# Substitutions in a nanobody designed against a Vitrella brassicaformis SKP1 protein

Target, from the SKP1 component POZ domain-containing protein of Vitrella brassicaformis: MIKVQSADGELVEIPLEAARRSNVVKGILEGASDESQITLPIDAHLLNMVFHKYCGHYAGREIPVIKPPLQSTDHIGEVLLLEREVLGTADRQELYQVMKAADCLDLQSLLQLTYAAMACHIRFDQTGPAVALSKRSRLVKL

Starting nanobody (VHH): QVQLVESGGGLVQPGRSLRLSCAASGYGRIIKYAAWYRQAPGKQRELVASIFSDGTTKYADSVKGRFTISRDNGKNTVYLQMNSLKPEDTAVYYCNVGGNGYWGQGTQVTVSS

A model of the two together, with the target as the first chain:
């Protein structure tokens, strides 16, 4: 476990494995010979979402690569369900805050997930209900 | 491949200034975290200054007010401006940018009469 001083003044303990998934934290730890506490410019709530929720979900496992959604509506649903499962953000503002934290921490896998989820929310708003209704209308006519 | 090229070290008299540079080539993204460390002979490596992507900086007490860390994201370059140099600042200075073991080769700074 390492101790992290948050931007809002709280002390958050995170597992070393989780910490090393962030290139920023990994770089700080590589520079310190015996440092057990570090300071990050990120609020405690976001540190918990990143290092406990997200990294905890993938503890001891490889994190899969998430490709951007291009065309498939099935892929949109898969990305949004995955984001809910591994992060469970309350709304799109919180998802954006997690994306900014992932960018600050240089945690590429989480940045990919949050970016894909943001893109999926935008595309779902533009196409979701109307497309789904159109498909239902065709099936009923058959 | 990532390479870090350090420059700006040298021999100077007390009270003078030096500016260290650390240019990252092949890095491929904006530097999110950078730090300068120094190691004097027979001593452990110590943090001198660090900077995060939001501009937050941290300094060792021994250099506060004399040293300034900065970066130029357009050039992927990190700087250490060292003013009012003292003999105690004599060391090899190392640059570190992000994780994955990206370190400079070190540059010697010698402050002596």
């Amino acid at each position: 476990m390492i101790k992290v001083q948050s931007a809002d003044g709280e002390l958050v303990e995170i597992p070393l494995e989780a910490a090393r998934r962030s290139n920023v934290v990994k770089g700080i730890l590589e520079g310190a010979s015996d440092e057990s506490q570090i300071t990050l410019p990120i609020d405690a709530h976001l540190l918990n979402m990143v290092f406990h929720k997200y990294c905890g979900h993938y503890a001891g496992r490889e994190i899969p690569v998430i490709k951007p959604p291009l065309q498939s509506t099935d892929h949109i649903g898969e990305v949004l369900l995955l984001e809910r499962e591994v992060l469970g953000t309350a709304d799109r503002q919180e998802l954006y805050q997690v994306m900014k934290a992932a960018d600050c921490l240089d945690l590429q896998s989480l940045l990919q997930l949050t970016y894909a989820a943001m893109a999926c929310h935008i595309r779902f708003d533009q196409t979701g209900p109307a497309v789904a209704l159109s498909k239902r209308s065709r099936l009923v006519k058959l | 491949q990532v390479q870090l090229v350090e420059s700006g070290g040298g021999l100077v008299q007390p009270g003078r200034s030096l500016r260290l540079s650390c240019a990252a080539s092949g890095y491929g993204r904006i530097i999110k975290y950078a730090a300068w460390y120094r190691q004097a002979p027979g001593k452990q490596r110590e943090l001198v200054a660090s900077i995060f992507s939001d501009g937050t900086t941290k300094y060792a007490d021994s250099v506060k007010g004399r040293f300034t860390i900065s970066r130029d994201n357009g050039k992927n370059t990190v700087y250490l401006q060292m003013n009012s140099l003292k003999p105690e600042d004599t060391a090899v200075y190392y640059c570190n940018v992000g994780g994955n073991g990206y370190w400079g080769q070190g540059t010697q700074v010698t402050v002596s009469s």

The site comprised a helical stretch of the target from Asn23 to Gly31, a strand and loop segment from Thr39 to Pro41, and a patch formed by Asp103, Cys104 and Asp106. All structures and binding outcomes here came from computational prediction, and none was measured.

Residues are numbered sequentially along each chain, without an antibody numbering scheme. Every substitution was in the nanobody, and each candidate was compared with the parent, meaning the best design up to that point.

## Candidate 1: p.Gly98Lys

Gly98 in CDR3 only grazed target Asn23 and Gly27. Replacing it with lysine was predicted to diminish binding, and the parent was kept. The candidate had no reliable pose, so the cause was uncertain. One possibility was that another positive charge was poorly tolerated where the nanobody's Arg29 and Lys32 already converged on target Asp106.

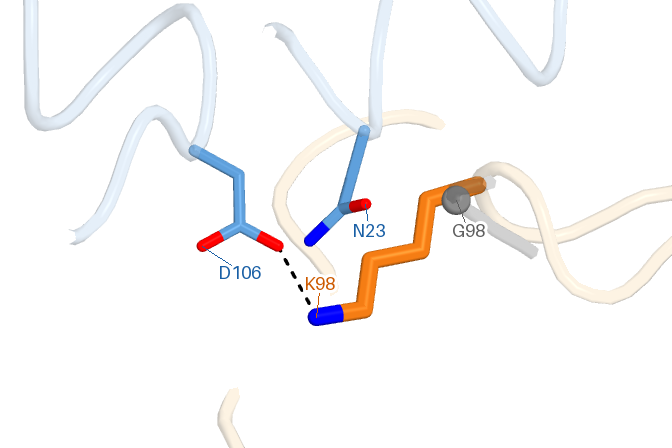
Close-up of p.Gly98Lys, with the old side chain in gray, the new one in orange, and target Asn23 and Asp106 in blue. In every panel, a dashed line is a polar contact in that particular model; the text counts only contacts that most of the models share.

## Candidate 2: p.Phe52Trp and p.Gly98Asp

Phe52 in CDR2 nestled against target Val24, Ile28, Leu40 and Pro41, while Gly98 skimmed Asn23 and Gly27. The pair was predicted to destabilize the complex severely and was discarded. No dependable contacts emerged. Tryptophan might have crowded the hydrophobic patch, or aspartate might have repelled target Asp106.

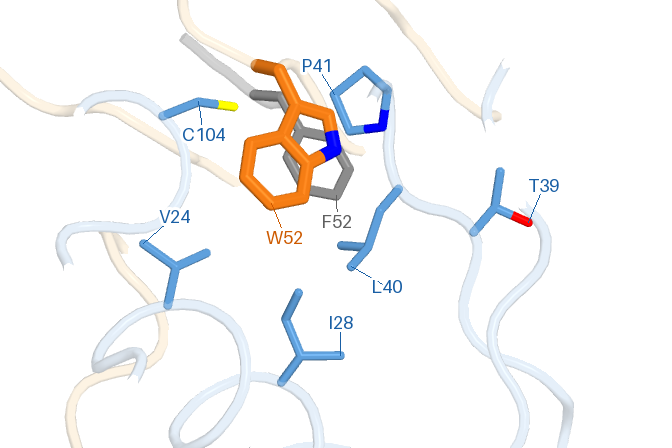
The p.Phe52Trp substitution with target Val24, Ile28, Leu40 and Pro41.

## Candidate 3: p.Thr56Leu

Thr56 in CDR2 made marginal contact with target Pro41. Leucine was predicted to diminish binding sharply, so threonine stayed. The pose was uncertain, and so faint an original contact did not explain the size of the loss.

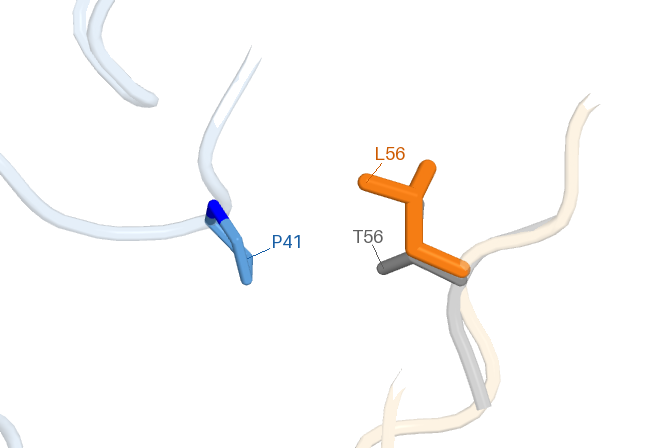
The p.Thr56Leu substitution beside target Pro41.

## Candidate 4: p.Phe52Glu

Glutamate replaced the ring that rested on target Val24, Ile28, Leu40 and Pro41. This was predicted to destabilize the complex greatly, and Phe52 was retained. Although the candidate could not be placed with confidence, the likely cost was lost hydrophobic packing. A carboxylate gets little compensation for shedding water against nonpolar side chains.

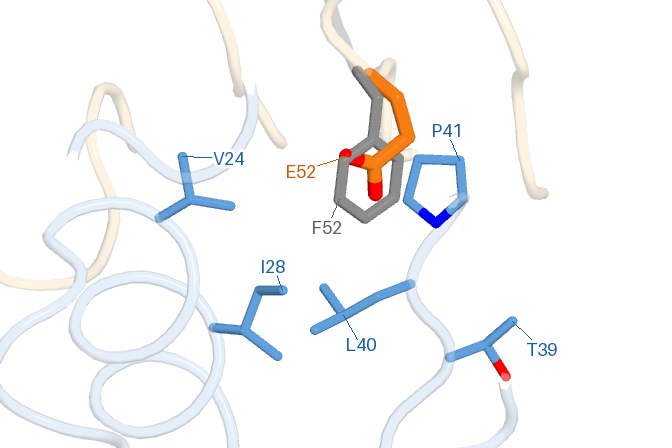
The p.Phe52Glu variant laid onto the parent's pose, with target Val24, Ile28, Leu40 and Pro41.

## Candidate 5: p.Thr56Trp

Thr56, at the fringe of target Pro41, became tryptophan. The substitution was predicted to diminish binding severely and was dropped. No trustworthy pose resulted. Taken with leucine, it suggested that this position suited a small, polar or beta-branched residue better than a larger hydrophobic one.

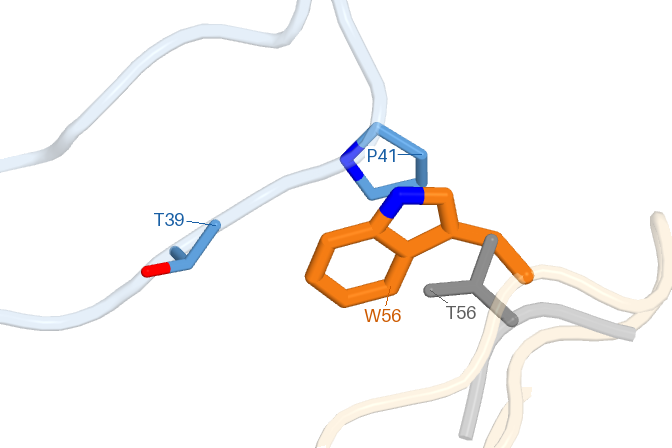
The p.Thr56Trp substitution with target Thr39 and Pro41.

## Candidate 6: p.Gly101Arg

Gly101 in CDR3 hydrogen-bonded through its backbone to target Glu30. Arginine was predicted to destabilize the complex strongly, leaving the parent in place. Its contacts could not be assigned. Glycine permits backbone angles that other residues resist, and that freedom may have mattered more than a charge complementary to Glu30.

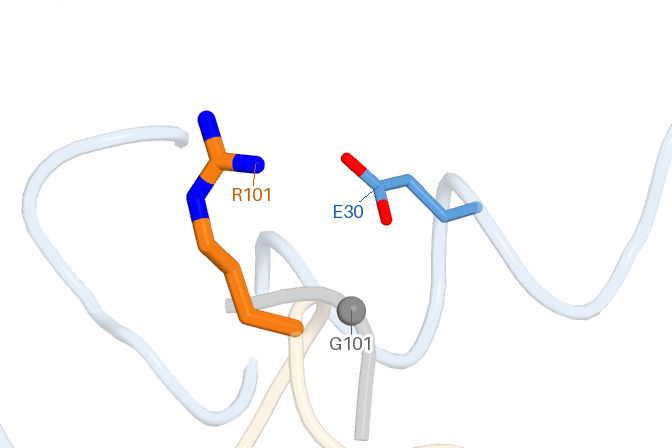
The p.Gly101Arg substitution with target Glu30.

## Candidate 7: p.Tyr33Phe and p.Ser53Asp

Tyr33 in CDR1 lay against target Val24 and Ile28, and Ser53 in CDR2 brushed Cys104. Together, the substitutions were predicted to diminish binding greatly, and neither was kept. The pose was unresolved. Losing the tyrosine hydroxyl and adding a negative charge near target Asp103 were both plausible causes.

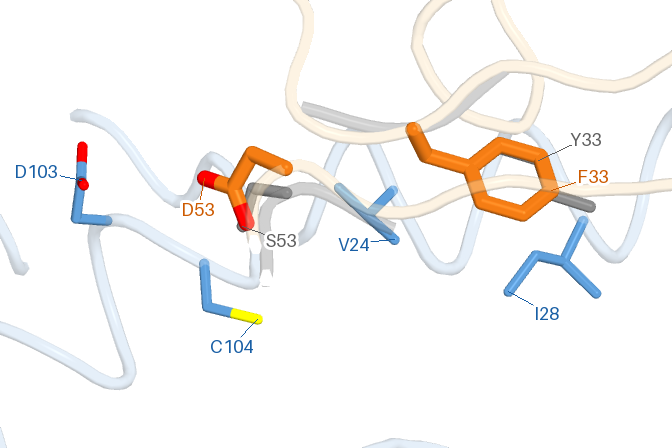
The p.Tyr33Phe and p.Ser53Asp variant laid onto the parent's pose, with target Val24, Ile28, Asp103 and Cys104.

## Candidate 8: p.Tyr33Met and p.Gly98Ser

This candidate replaced the Tyr33 ring covering target Val24 and Ile28, along with the glycine near Asn23 and Gly27. It was predicted to destabilize the complex severely and was set aside. There was no reliable geometry to inspect. Flexible methionine may have packed less well than a flat ring, though serine could also have contributed.

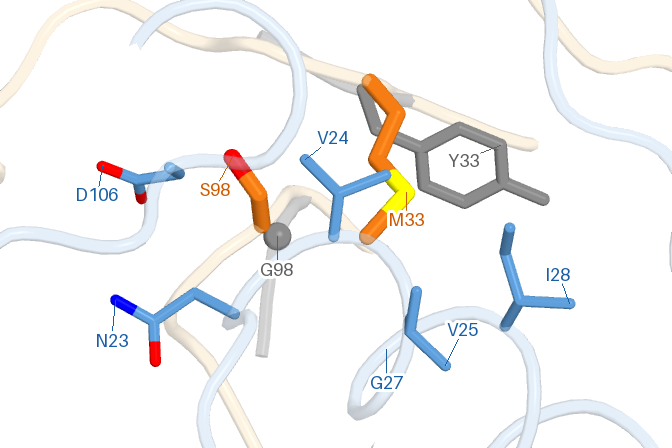
The p.Tyr33Met and p.Gly98Ser variant laid onto the parent's pose, with target Asn23, Val24, Gly27 and Ile28.

## Candidate 9: p.Phe52Tyr and p.Gly98Ala

Phe52, on the target's hydrophobic patch, gained a hydroxyl, and Gly98, just reaching Asn23 and Gly27, gained a methyl. The combination was predicted to diminish binding, so the parent stood.

Tyr52 still met target Val24, Leu40 and Pro41 and added a hydrogen bond to the Thr39 backbone, but it no longer packed against Ile28. Ala98 only grazed Asn23. The new bond may not have repaid the lost packing, although alanine's share was unknown.

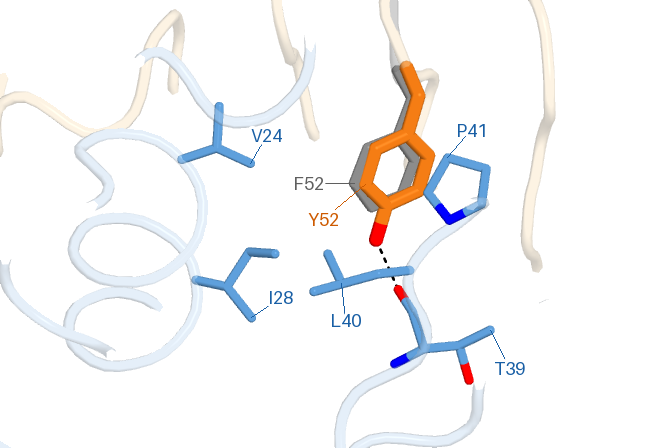
The p.Phe52Tyr substitution with target Val24, Ile28, Thr39, Leu40 and Pro41.

## Candidate 10: p.Arg29Gly and p.Gly98Asn

Arg29 in CDR1 formed a salt bridge with target Asp106, and Gly98 lightly touched Asn23 and Gly27. Changing both was predicted to destabilize the complex, and neither change carried forward. The binding mode was unclear. Glycine removed a partner for Asp106 and may have loosened CDR1, but its effect could not be separated from asparagine's.

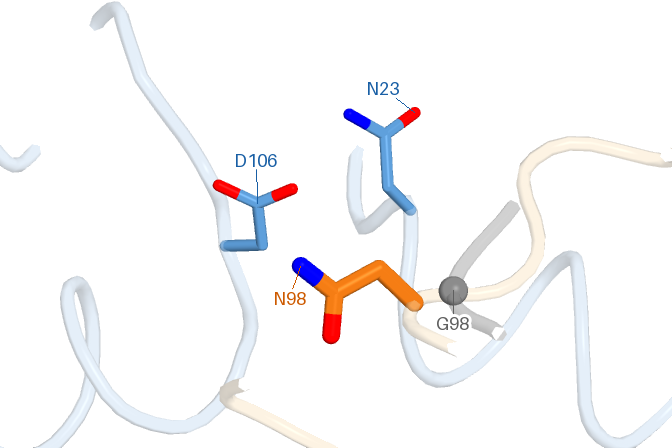
The p.Gly98Asn substitution with target Asn23 and Asp106.

## Candidate 11: p.Arg29Gln

Here only Arg29, the salt-bridge partner of target Asp106, was replaced. Glutamine was predicted to leave binding essentially unchanged, and the parent kept arginine. Gln29 hydrogen-bonded to Asp106, suggesting that a neutral polar contact could serve about as well as the charge pair.

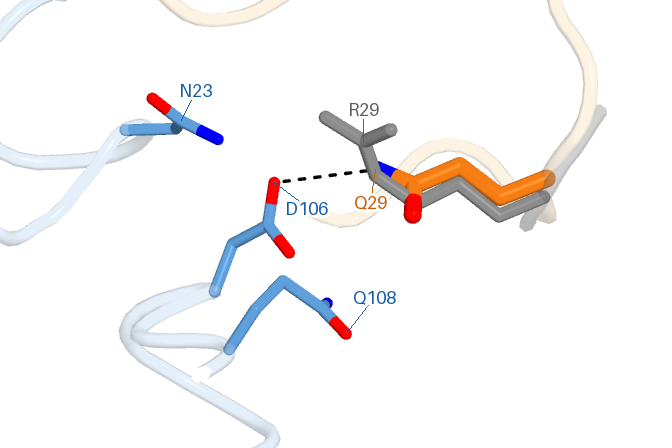
The p.Arg29Gln substitution with target Asn23, Asp106 and Gln108.

## Candidate 12: p.Arg29Ser and p.Phe52Tyr

In the parent, Arg29 paired with target Asp106 and Phe52 covered Val24, Ile28, Leu40 and Pro41. The double substitution was predicted to diminish binding and was not adopted. No firm pose was obtained. Serine was perhaps too short to reach Asp106, and tyrosine may have disturbed the packing, but neither was tested alone.

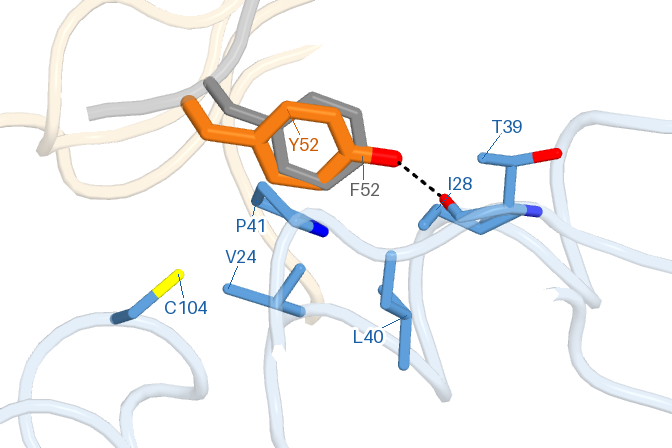
The p.Phe52Tyr substitution with target Val24, Ile28, Leu40, Pro41 and Cys104.

## Candidate 13: p.Gly98Gln

Glutamine replaced Gly98, which had scant contact with target Asn23 and Gly27. It was predicted to stabilize the complex, and this candidate became the parent.

Gln98 packed against target Asn23, Val24 and Asp106, apparently filling space that glycine left empty. Bulk alone was therefore an unlikely explanation for the lysine result, and a neutral amide of this length seemed to fit better. Aspartate, serine, alanine and asparagine had appeared here only alongside other substitutions, so their individual effects remained unknown.

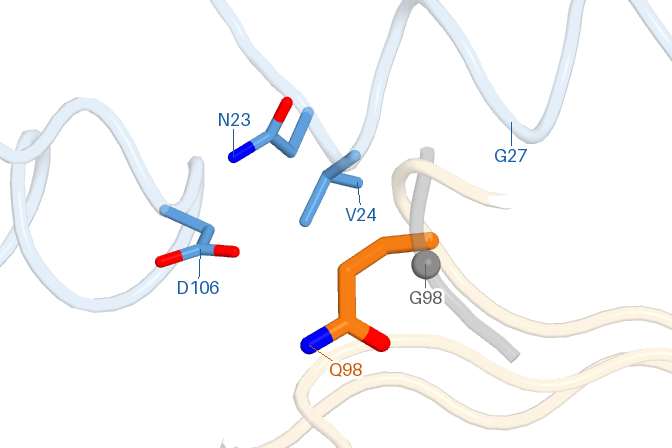
The p.Gly98Gln substitution with target Asn23, Val24, Gly27 and Asp106.

## Candidate 14: p.Asn96Met and p.Asn100His

Both positions were in CDR3. Asn96 skimmed target Gly27 and Gly31. Asn100, which had hydrogen-bonded to target Asn23 and Lys26 in the starting design, only brushed Glu30 in the current parent. The pair was predicted to boost binding, and both were carried forward with Gln98.

Met96 packed against target Gly27, where the missing side chain probably left room on the helix for a nonpolar group. His100 lay against Glu30 and hydrogen-bonded to it. In the nanobody framework, Arg45 regained its starting hydrogen bond to the Glu30 backbone, and Trp103 gained packing and hydrogen bonding with Glu30. These changes suggested a closer fit along the helix, though neither substitution could be credited alone.

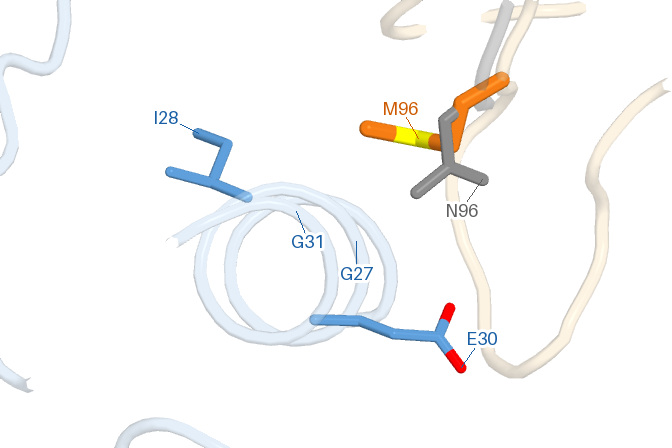
The p.Asn96Met substitution with target Gly27, Ile28, Glu30 and Gly31.

## Candidate 15: p.Asp54Val

Asp54 in CDR2 leaned on target Pro41. Valine was predicted to stabilize the complex further and joined the parent. It kept the Pro41 contact and also reached target Cys104. A compact hydrophobic residue probably suited these neighbors better, and removing a negative charge near the target's acidic patch may also have helped.

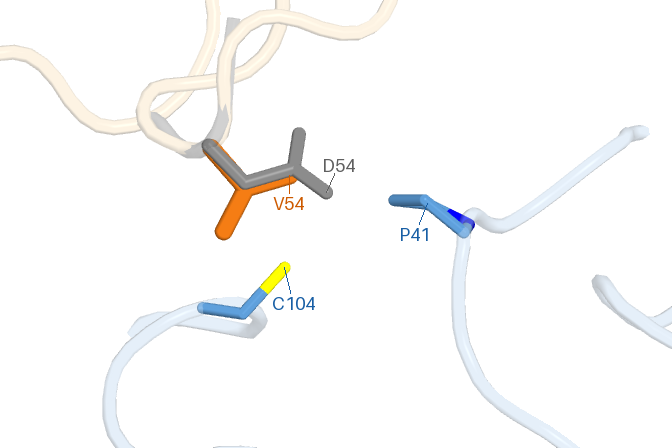
The p.Asp54Val substitution with target Pro41 and Cys104.

## Candidate 16: p.Gly99Ala and p.Gly101Arg

In CDR3, Gly99 made backbone-to-backbone hydrogen bonds with target Asn23 and Gly27, and the Gly101 backbone bonded to Glu30. Replacing both was predicted to diminish binding sharply, so the parent was retained.

Ala99 packed against Asn23, and Arg101 packed and formed a salt bridge with Glu30. However, the glycines' backbone bonds disappeared, as did the hydrogen bonds from nanobody Gln98 to target Asp106 and from nanobody His100 and Trp103 to target Glu30. The added side chains probably displaced the loop. Arginine had already been costly alone, so alanine's contribution was uncertain.

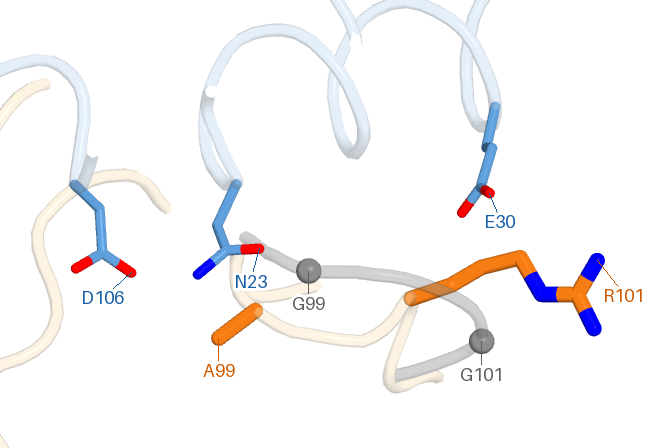
The p.Gly99Ala and p.Gly101Arg substitutions with target Asn23, Glu30 and Asp106.

## Final design: p.Asp54Val, p.Asn96Met, p.Gly98Gln and p.Asn100His

Candidate 15 was the best overall. Its accumulated substitutions were predicted to boost binding greatly over the starting nanobody, and its interface was modelled with confidence.

Final sequence: QVQLVESGGGLVQPGRSLRLSCAASGYGRIIKYAAWYRQAPGKQRELVASIFSVGTTKYADSVKGRFTISRDNGKNTVYLQMNSLKPEDTAVYYCMVQGHGYWGQGTQVTVSS

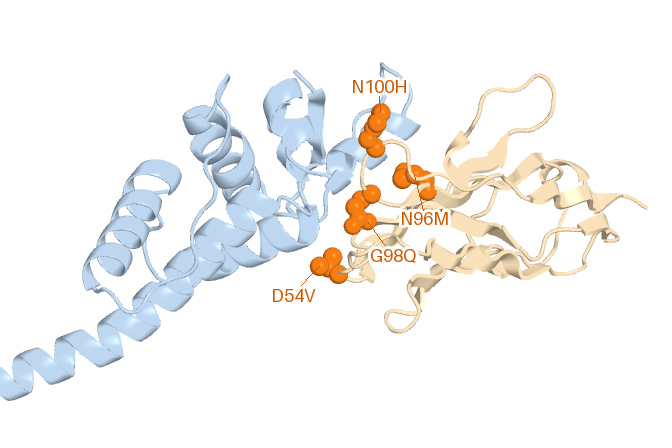
The whole final complex, with the target in pale blue, the nanobody in pale orange, and side chains that differ from the start as orange spheres.

## What this target wanted from a binder

The predictions favored hydrophobic cover for target Val24, Ile28, Leu40, Pro41 and Cys104, supplied by the nanobody's Tyr33 and Phe52 rings and compact Val54. At target Asp103 and Asp106, they favored polar partners: Lys32 formed a salt bridge with Asp103, Gln98 hydrogen-bonded to Asp106 in the final model, and position 29 accepted arginine or glutamine.

Along the target helix, the favored CDR3 combined nonpolar Met96, neutral Gln98 and hydrogen-bonding His100 with glycines at 99 and 101, whose backbones bonded directly to the target. Framework Tyr37, Arg45 and Trp103 completed the surface around target Glu30 and Gly31.

The predictions argued against glutamate at nanobody position 52, larger hydrophobic residues at 56, lysine at 98 and arginine at 101. The case against replacing Tyr33, Ser53 or Gly99, or enlarging Phe52, was less certain because it rested on paired substitutions.